# Exploring a minibinder against a DUF4376 domain-containing protein

The target is a DUF4376 domain-containing protein.

Target sequence: MWLDKSTRVGLFNSISIEKQIGKSDTVLWYDAIKYIIPIPDALAMLNALELYALNCYNVTQSHIAAVRLLQTIEEIENYDYKSGYPVKLSFLG

Starting minibinder: SAAIEAARQRRQAMRALLFMVQDEIIEEYAPDDEAEIEAILDDLGLGGDEERRRRLRNLLRRVMRQEREEPAPQFEDLIAEDDAADAADQ

This is the structural model for those sequences.
Amino acid sequence: MWLDKSTRVGLFNSISIEKQIGKSDTVLWYDAIKYIIPIPDALAMLNALELYALNCYNVTQSHIAAVRLLQTIEEIENYDYKSGYPVKLSFLG
Amino acid sequence: SAAIEAARQRRQAMRALLFMVQDEIIEEYAPDDEAEIEAILDDLGLGGDEERRRRLRNLLRRVMRQEREEPAPQFEDLIAEDDAADAADQ
Repeated sequence: MWLDKSTRVGLFNSISIEKQIGKSDTVLWYDAIKYIIPIPDALAMLNALELYALNCYNVTQSHIAAVRLLQTIEEIENYDYKSGYPVKLSFLG
Repeated sequence: SAAIEAARQRRQAMRALLFMVQDEIIEEYAPDDEAEIEAILDDLGLGGDEERRRRLRNLLRRVMRQEREEPAPQFEDLIAEDDAADAADQ
């Protein structure tokens, strides 16, 4: 099962409850493999993913707003729609 | 040792979650690009300028589909990096 948005929100909520009741670790399942992860790491990772997504959304909306103002074919053809996006999250740190 | 295996599994879980969602997260927050694109074009009042409308449509498709030139890392490559790091810790 892939982590869609609804699952990520649910996991954050469930792990936050585990933190509230004093657990130090949580369990994540991926590709039928069980992973035991410290709760601070799991919450930080989920927060980083959601912040990355929010930043990408905001950049896309900024490009849409800018594209609505373009007047000429030359401006449209030269518009840099790839600029402004955050650096993809690093698995290595 | 058990500590080394636990650390490796944690890195693999964190990387798997990042790999699974990073590009898909962008798509989840993007609107339905075709219906929204036509609504934007209609709202702009292009007055029958079909060439400008066509080029704007194509540009909006690129913007909403998040076309970027940098490839996402492949999950298999990240696993190989973890295995190499774990071997260096031996």

All structures and binding outcomes described here are predicted by computation, and none is measured.

## Round 1: Gln66 to Tyr

What happens when Gln66, in the binder's third helix, becomes Tyr? The mutation is predicted to be tolerated, with no clear gain, so the starting design remains the template, the best design so far.

Gln66 hydrogen-bonds to target Thr60 and touches Tyr85. The ring instead lies against target Tyr81, Lys82 and Tyr85, while binder Arg68 loses its hydrogen bond to target Tyr52. Added packing may roughly offset the lost bonds.

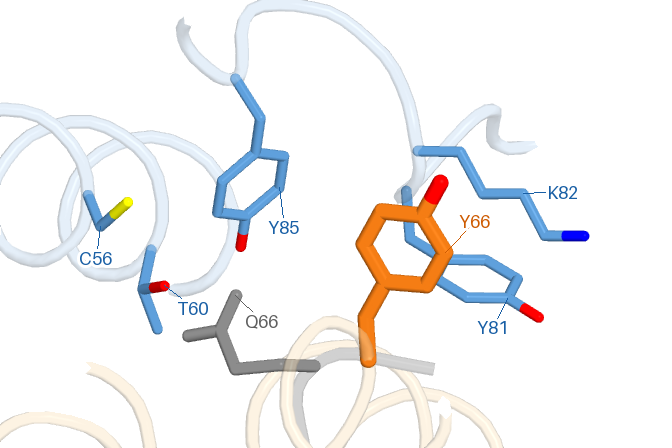
Gln66 to Tyr, with the old side chain gray, the new one orange, and target residues including Thr60, Tyr81 and Tyr85 blue. The close-ups each come from a single predicted structure, whose polar contacts are dashed; the text follows the consensus of the predictions, so the two can differ.

## Round 2: Leu56 to Gly

How does Leu56 to Gly, also in the third helix, fare? The calculation disfavors it, and the template keeps Leu.

Leu56 rests against target Ile76, whereas the Gly variant cannot be placed reliably on the target. Removing a hydrophobic contact and making the helix more flexible are both plausible causes.

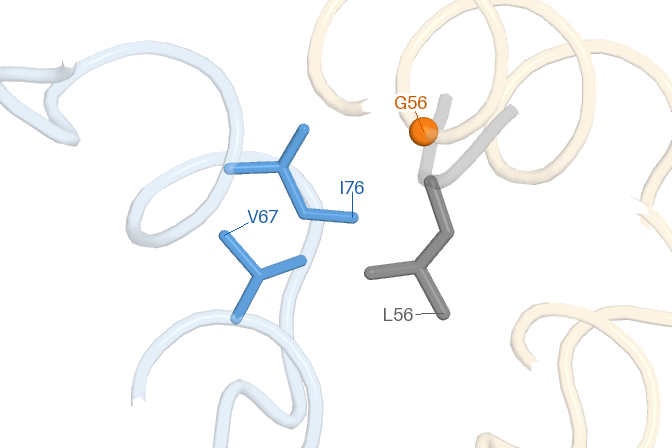
Leu56 to Gly beside target Val67 and Ile76.

## Round 3: Leu59 to Ile

One helical turn along, what does Leu59 to Ile do? It ranks about level with the template and is not carried forward.

Leu59 sits among target Val67, Ile76, Tyr79 and Tyr81. Ile branches closer to the backbone and misses Tyr81 but keeps the others, which apparently suffices at this hydrophobic site.

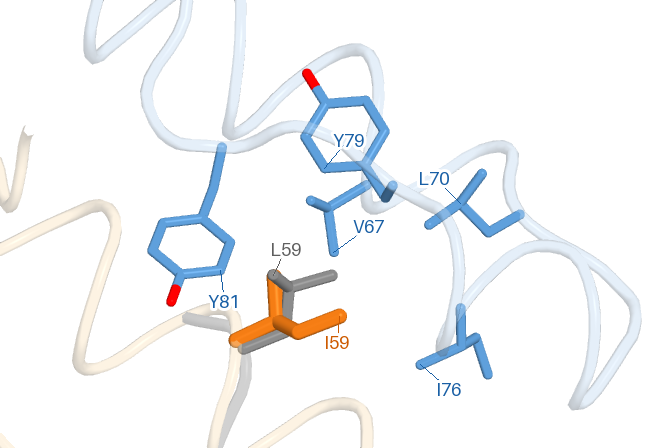
Leu59 to Ile among target Val67, Ile76, Tyr79 and Tyr81.

## Round 4: Glu67 to Met

What if Glu67 in the third helix becomes Met? This mutation is predicted to boost binding, and the variant becomes the template.

Glu67 only grazes target Tyr81 and Lys82, while Met settles against Ala53 and Cys56 on a target helix. A flexible, nonpolar chain probably suits those small residues better than a carboxylate. Contacts shift elsewhere too, with binder Met20 gaining a backbone hydrogen bond to target Leu3.

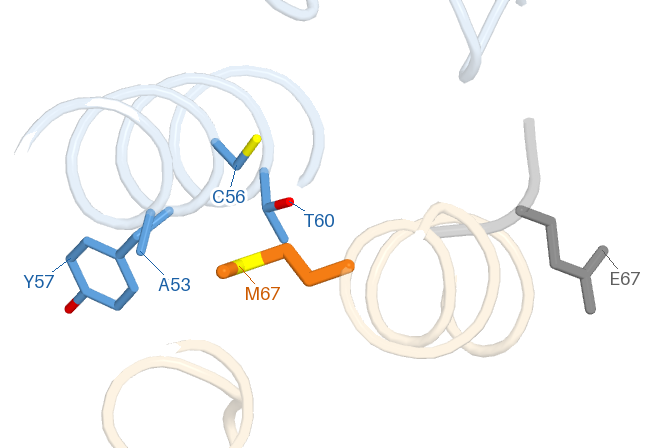
Glu67 to Met near target Ala53 and Cys56, with the old binder overlaid on the new pose.

## Round 5: Asp82 to Ile

Does Asp82 to Ile, late in the third helix, make a difference? It scores above the template and joins Met67 in the design.

Neither side chain holds a steady contact with the target. Elsewhere, binder Gln74 gains a hydrogen bond to the backbone of target Val87, and binder Asp77 loses a salt bridge to target Lys88. These contacts do not clearly explain the gain.

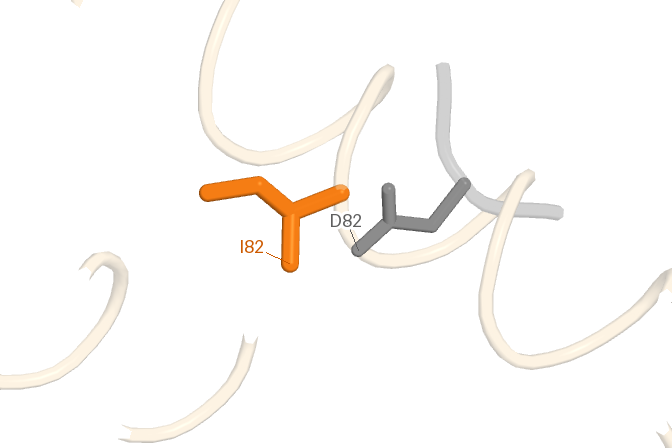
Asp82 to Ile, with the old binder overlaid on the new pose and no target residue close enough to draw.

## Round 6: Leu56 to Met

Back at binder position 56, how does Met compare with Leu? The two rank about equally, so Leu stays.

Met keeps the contact with target Ile76 and also reaches Val67. Taken with the Gly variant, this suggests that a hydrophobic, helix-friendly side chain matters here, while extra reach adds little.

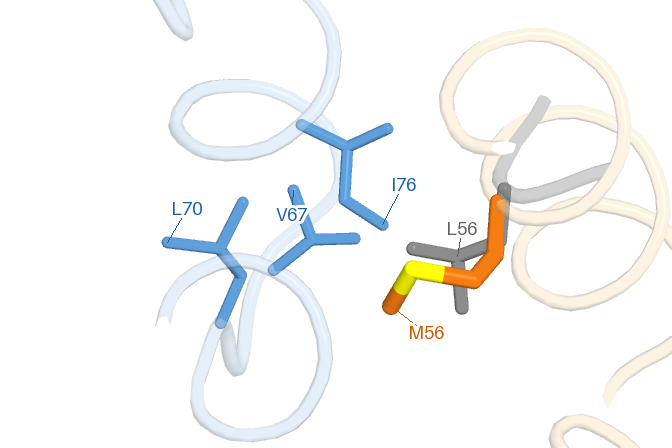
Leu56 to Met beside target Val67, Leu70 and Ile76.

## Round 7: Gln12 to Met

In the binder's first helix, what comes of Gln12 to Met? The calculation is indifferent, leaving the template unchanged.

Both residues merely brush target Tyr35. A more hydrophobic side chain presumably earns little when so little of it meets the target.

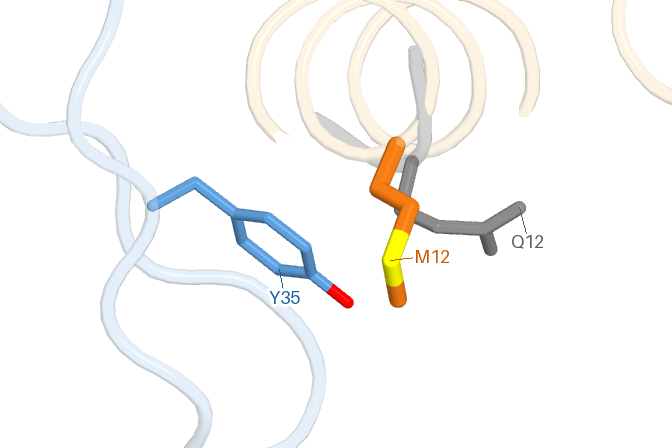
Gln12 to Met near target Tyr35.

## Round 8: Gln66 to Phe

How does the third helix take Gln66 to Phe? The mutation is predicted to be tolerated but brings no advantage, and Gln remains.

In the current template, Gln66 already touches target Tyr81 and Tyr85. Phe adds Lys82, giving the same partners that Tyr had. Neither ring improves the ranking, so this surface seems to accept aromatics without needing them.

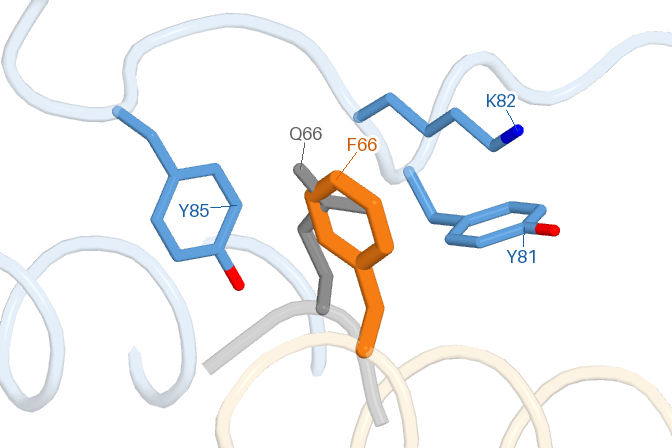
Gln66 to Phe against target Tyr81, Lys82 and Tyr85.

## Round 9: Ile25 to Val

What is the effect of Ile25 to Val in the first helix? It is predicted to diminish binding, so Ile is retained.

Ile25 spans target Arg8, Leu49, Glu50 and Ala53. Val, shorter by one carbon, keeps Arg8 and Leu49 but falls short of the rest. Since both residues are hydrophobic and similarly branched, lost reach is the likely cost.

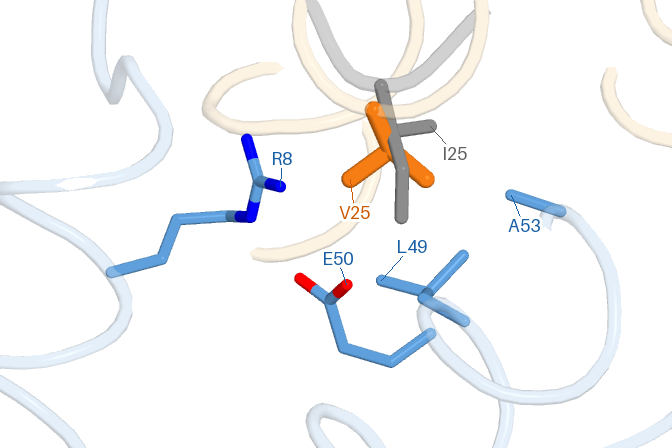
Ile25 to Val with target Arg8, Leu49, Glu50 and Ala53.

## Round 10: Met20 to Phe

Where does Met20 to Phe, in the same helix, rank? It comes out about even with the template and is set aside.

Met20 touches target Leu3, Leu28 and Tyr30, and its backbone hydrogen-bonds to that of Leu3. Phe extends the packing to target Thr7 and Leu11 but loses the bond, and neighboring binder Val21 changes partners. The gains and losses may cancel.

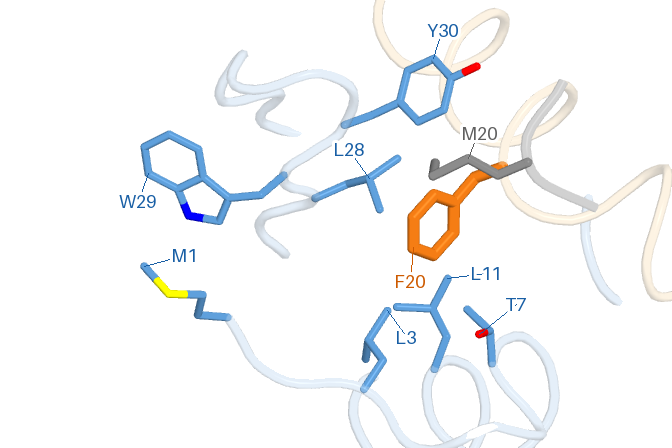
Met20 to Phe among target Leu3, Thr7, Leu11, Leu28 and Tyr30.

## Round 11: Tyr29 to Leu

What about Tyr29 to Leu, toward the end of the first helix? The predicted effect is neutral, and the template keeps Tyr.

Tyr29 hydrogen-bonds to target Lys5 and Glu50 and lies against Ala53, Leu54 and Tyr57. Leu gives up those bonds but contacts target Ala53, Cys56 and Tyr57. The bonds may be worth little because water can satisfy the same polar groups.

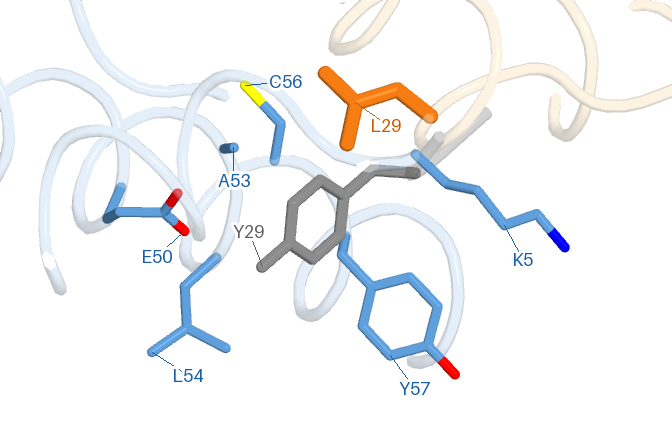
Tyr29 to Leu near target Lys5, Glu50, Ala53, Cys56 and Tyr57.

## Round 12: Leu59 to Phe

How does the design respond when Leu59 in the third helix becomes Phe? It ranks far lower, and the mutation is dropped.

Leu's contacts with target Val67, Ile76, Tyr79 and Tyr81 all disappear, leaving the ring against Glu77. Binder Arg52 also loses its hydrogen bond to the backbone of target Leu70. Because Ile is tolerated here, the likely problem is a ring too bulky for the site.

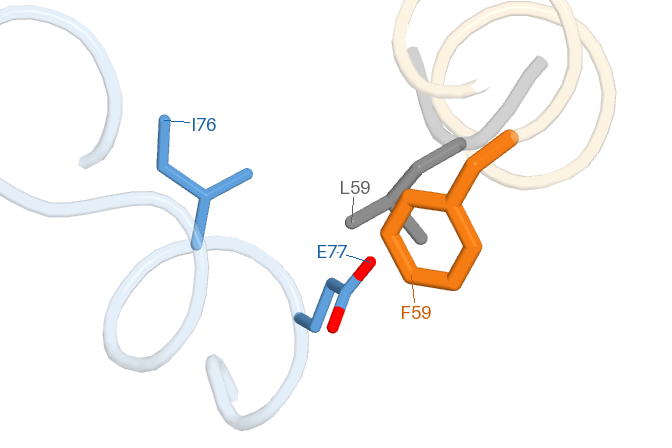
Leu59 to Phe near target Ile76 and Glu77, with the old binder overlaid on the new pose.

## Round 13: Val63 to Arg

A turn farther along, what follows from Val63 to Arg? The mutation is predicted to be severely damaging, so Val stays.

Val63 nestles against target His63 and Tyr81. The Arg variant yields no dependable bound arrangement, so its contacts are unknown. A long, charged chain is probably hard to fit or hydrate in a space occupied by compact, nonpolar Val.

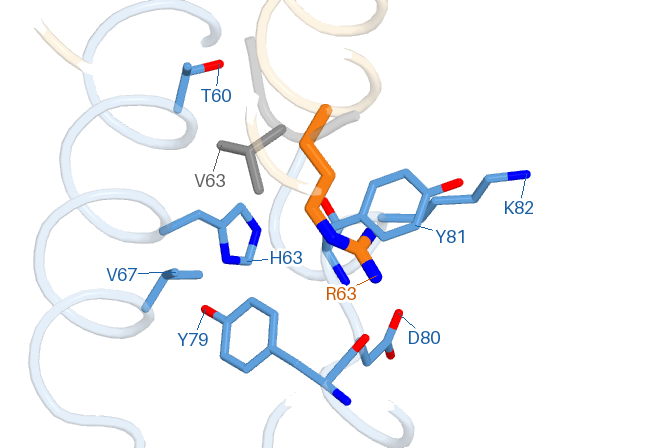
Val63 to Arg overlaid on the earlier design's pose, near target Thr60, His63, Val67 and Tyr81.

## Round 14: Glu81 to Arg

What does reversing a charge with Glu81 to Arg do, late in the third helix? The ranking hardly moves, and the template stands.

Glu81 skims target Leu92, and Arg makes similarly faint contact with target Leu89 and Ser90. Neither forms a salt bridge to the target, which may be why the sign of the charge matters little.

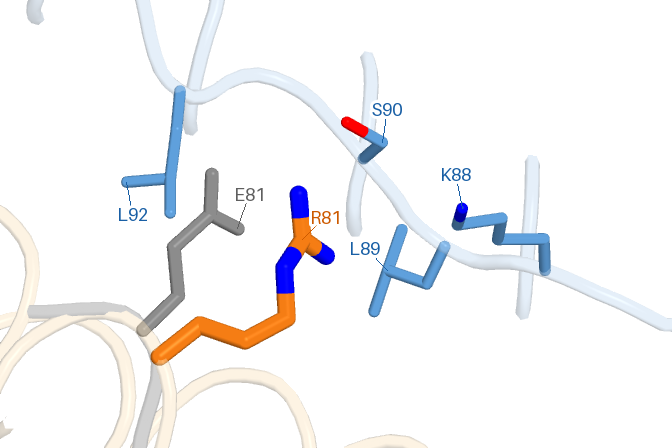
Glu81 to Arg near target Lys88, Leu89, Ser90 and Leu92.

## Round 15: Ile40 to Ser

In the binder's second helix, how does Ile40 to Ser turn out? It scores on a par with the template and is not adopted.

Ile40 leans against target Arg68. Ser instead hydrogen-bonds to that arginine through both backbone and side chain, while binder Asp43 loses its salt bridge to it. One way of holding Arg68 appears to substitute for another.

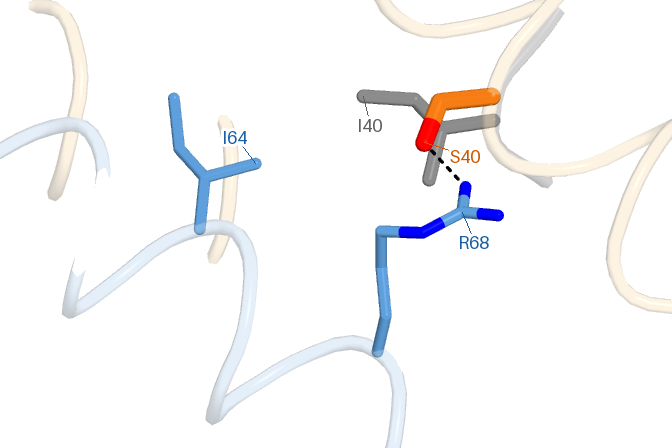
Ile40 to Ser beside target Ile64 and Arg68.

## Round 16: Leu78 to Phe

What happens if Leu78 in the third helix becomes Phe? The calculation shows no clear preference, so Leu remains.

Leu78 contacts target Leu89 and Phe91. The ring keeps Phe91 and trades Leu89 for Met45 and Leu92. This site, largely a target loop, seems more accommodating than the one around binder Leu59.

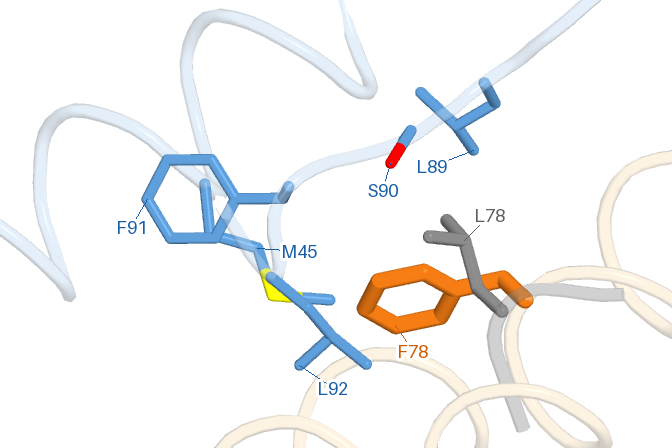
Leu78 to Phe with target Met45, Leu89, Phe91 and Leu92.

## Round 17: Pro73 to Asp

How does Pro73 to Asp, within the third helix, compare? It is favored by the calculation and enters the template.

Neither residue touches the target consistently, so direct contacts offer no explanation. Proline cannot donate a helical backbone hydrogen bond, and replacing it may let the binder settle differently. The first helix does change contacts: binder Leu17, Met20 and Val21 gain target Ala42, Leu11 and Leu46, respectively, while the latter two binder residues lose target Leu3.

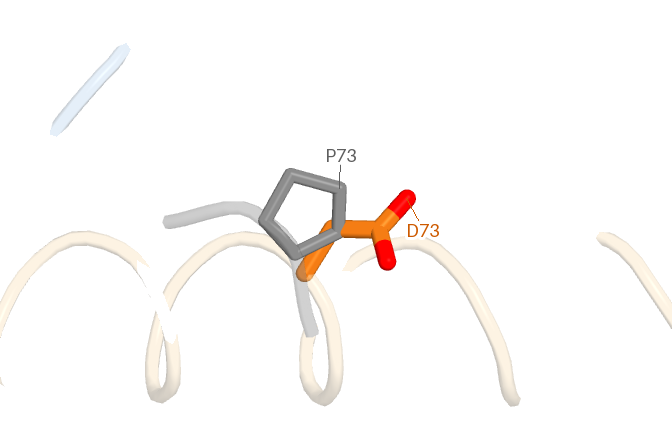
Pro73 to Asp, with no target residue near enough to show.

## Round 18: Glu28 to Ile

Does Glu28 to Ile in the first helix alter the ranking? It makes no appreciable difference, and Glu is kept.

Both side chains lie against target Arg8, and in the variant binder Glu24 gains a salt bridge to it. Glu28 forms no such bridge in this template, so its charge may be dispensable.

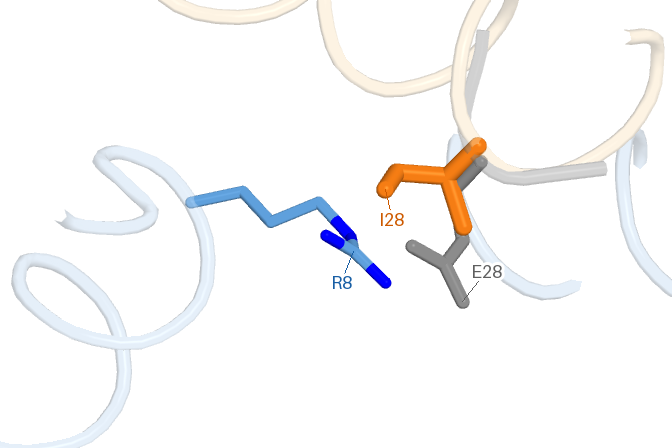
Glu28 to Ile beside target Arg8.

## Round 19: Pro71 to Ile

What results from Pro71 to Ile in the third helix? The mutation is predicted to be advantageous, and the variant takes over as template.

Pro71 touches target Tyr52 and Cys56, whereas Ile meets Ala53 and Cys56. Farther away, binder Met14 exchanges target Ile37 and Asp41 for Phe91 and Leu92. Better nonpolar packing, a more regular helix or both could account for the gain.

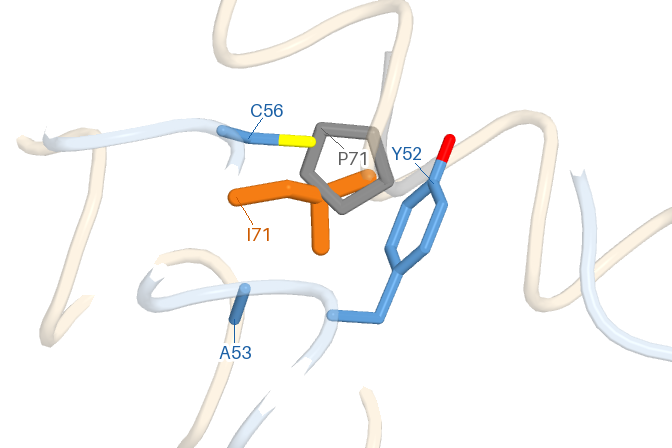
Pro71 to Ile against target Tyr52, Ala53 and Cys56.

## The resulting design

The best design in the series carries Glu67 to Met, Pro71 to Ile, Pro73 to Asp and Asp82 to Ile. It ranks far higher than the start, and its interface is predicted with confidence.

Final sequence: SAAIEAARQRRQAMRALLFMVQDEIIEEYAPDDEAEIEAILDDLGLGGDEERRRRLRNLLRRVMRQMREEIADQFEDLIAEIDAADAADQ

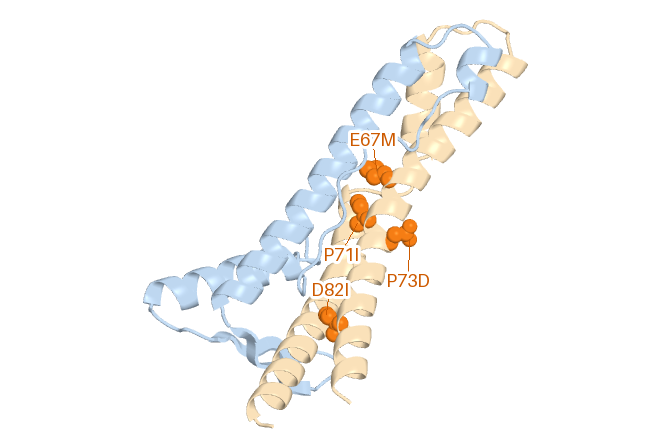
The whole final complex, with the target pale blue, the binder pale orange, and side chains that differ from the start as orange spheres.

## What this target wants from a binder

The predictions favor well-fitted nonpolar side chains along the binder's third helix, facing target His63, Val67, Ile76, Tyr79 and Tyr81. That means Leu or Met at binder position 56, Leu or Ile at 59, and compact Val at 63. Farther along, they favor Met67 and Ile71 against the target helix around Cys56. Asp73 and Ile82 are also preferred, although neither has a steady target contact.

In the first helix, the calculation favors the reach of Ile at position 25 and accepts Met or Phe at 20 and Tyr or Leu at 29. Binder Met14, Leu17 and Leu18 cover the area around target Met45 in the final model, and binder Arg10, Glu24, Asp43 and Arg55 form salt bridges with target Asp41, Arg8, Arg68 and Glu77, respectively. No round mutates either of these two groups, so their importance is untested.

Binder positions 12, 28, 40, 66, 78 and 81 tolerate the alternatives tried, without predicted benefit. The predictions argue against trimming position 25 to Val or 56 to Gly, against proline at 71 or 73, and most strongly against bulky Phe at 59 or long, charged Arg at 63.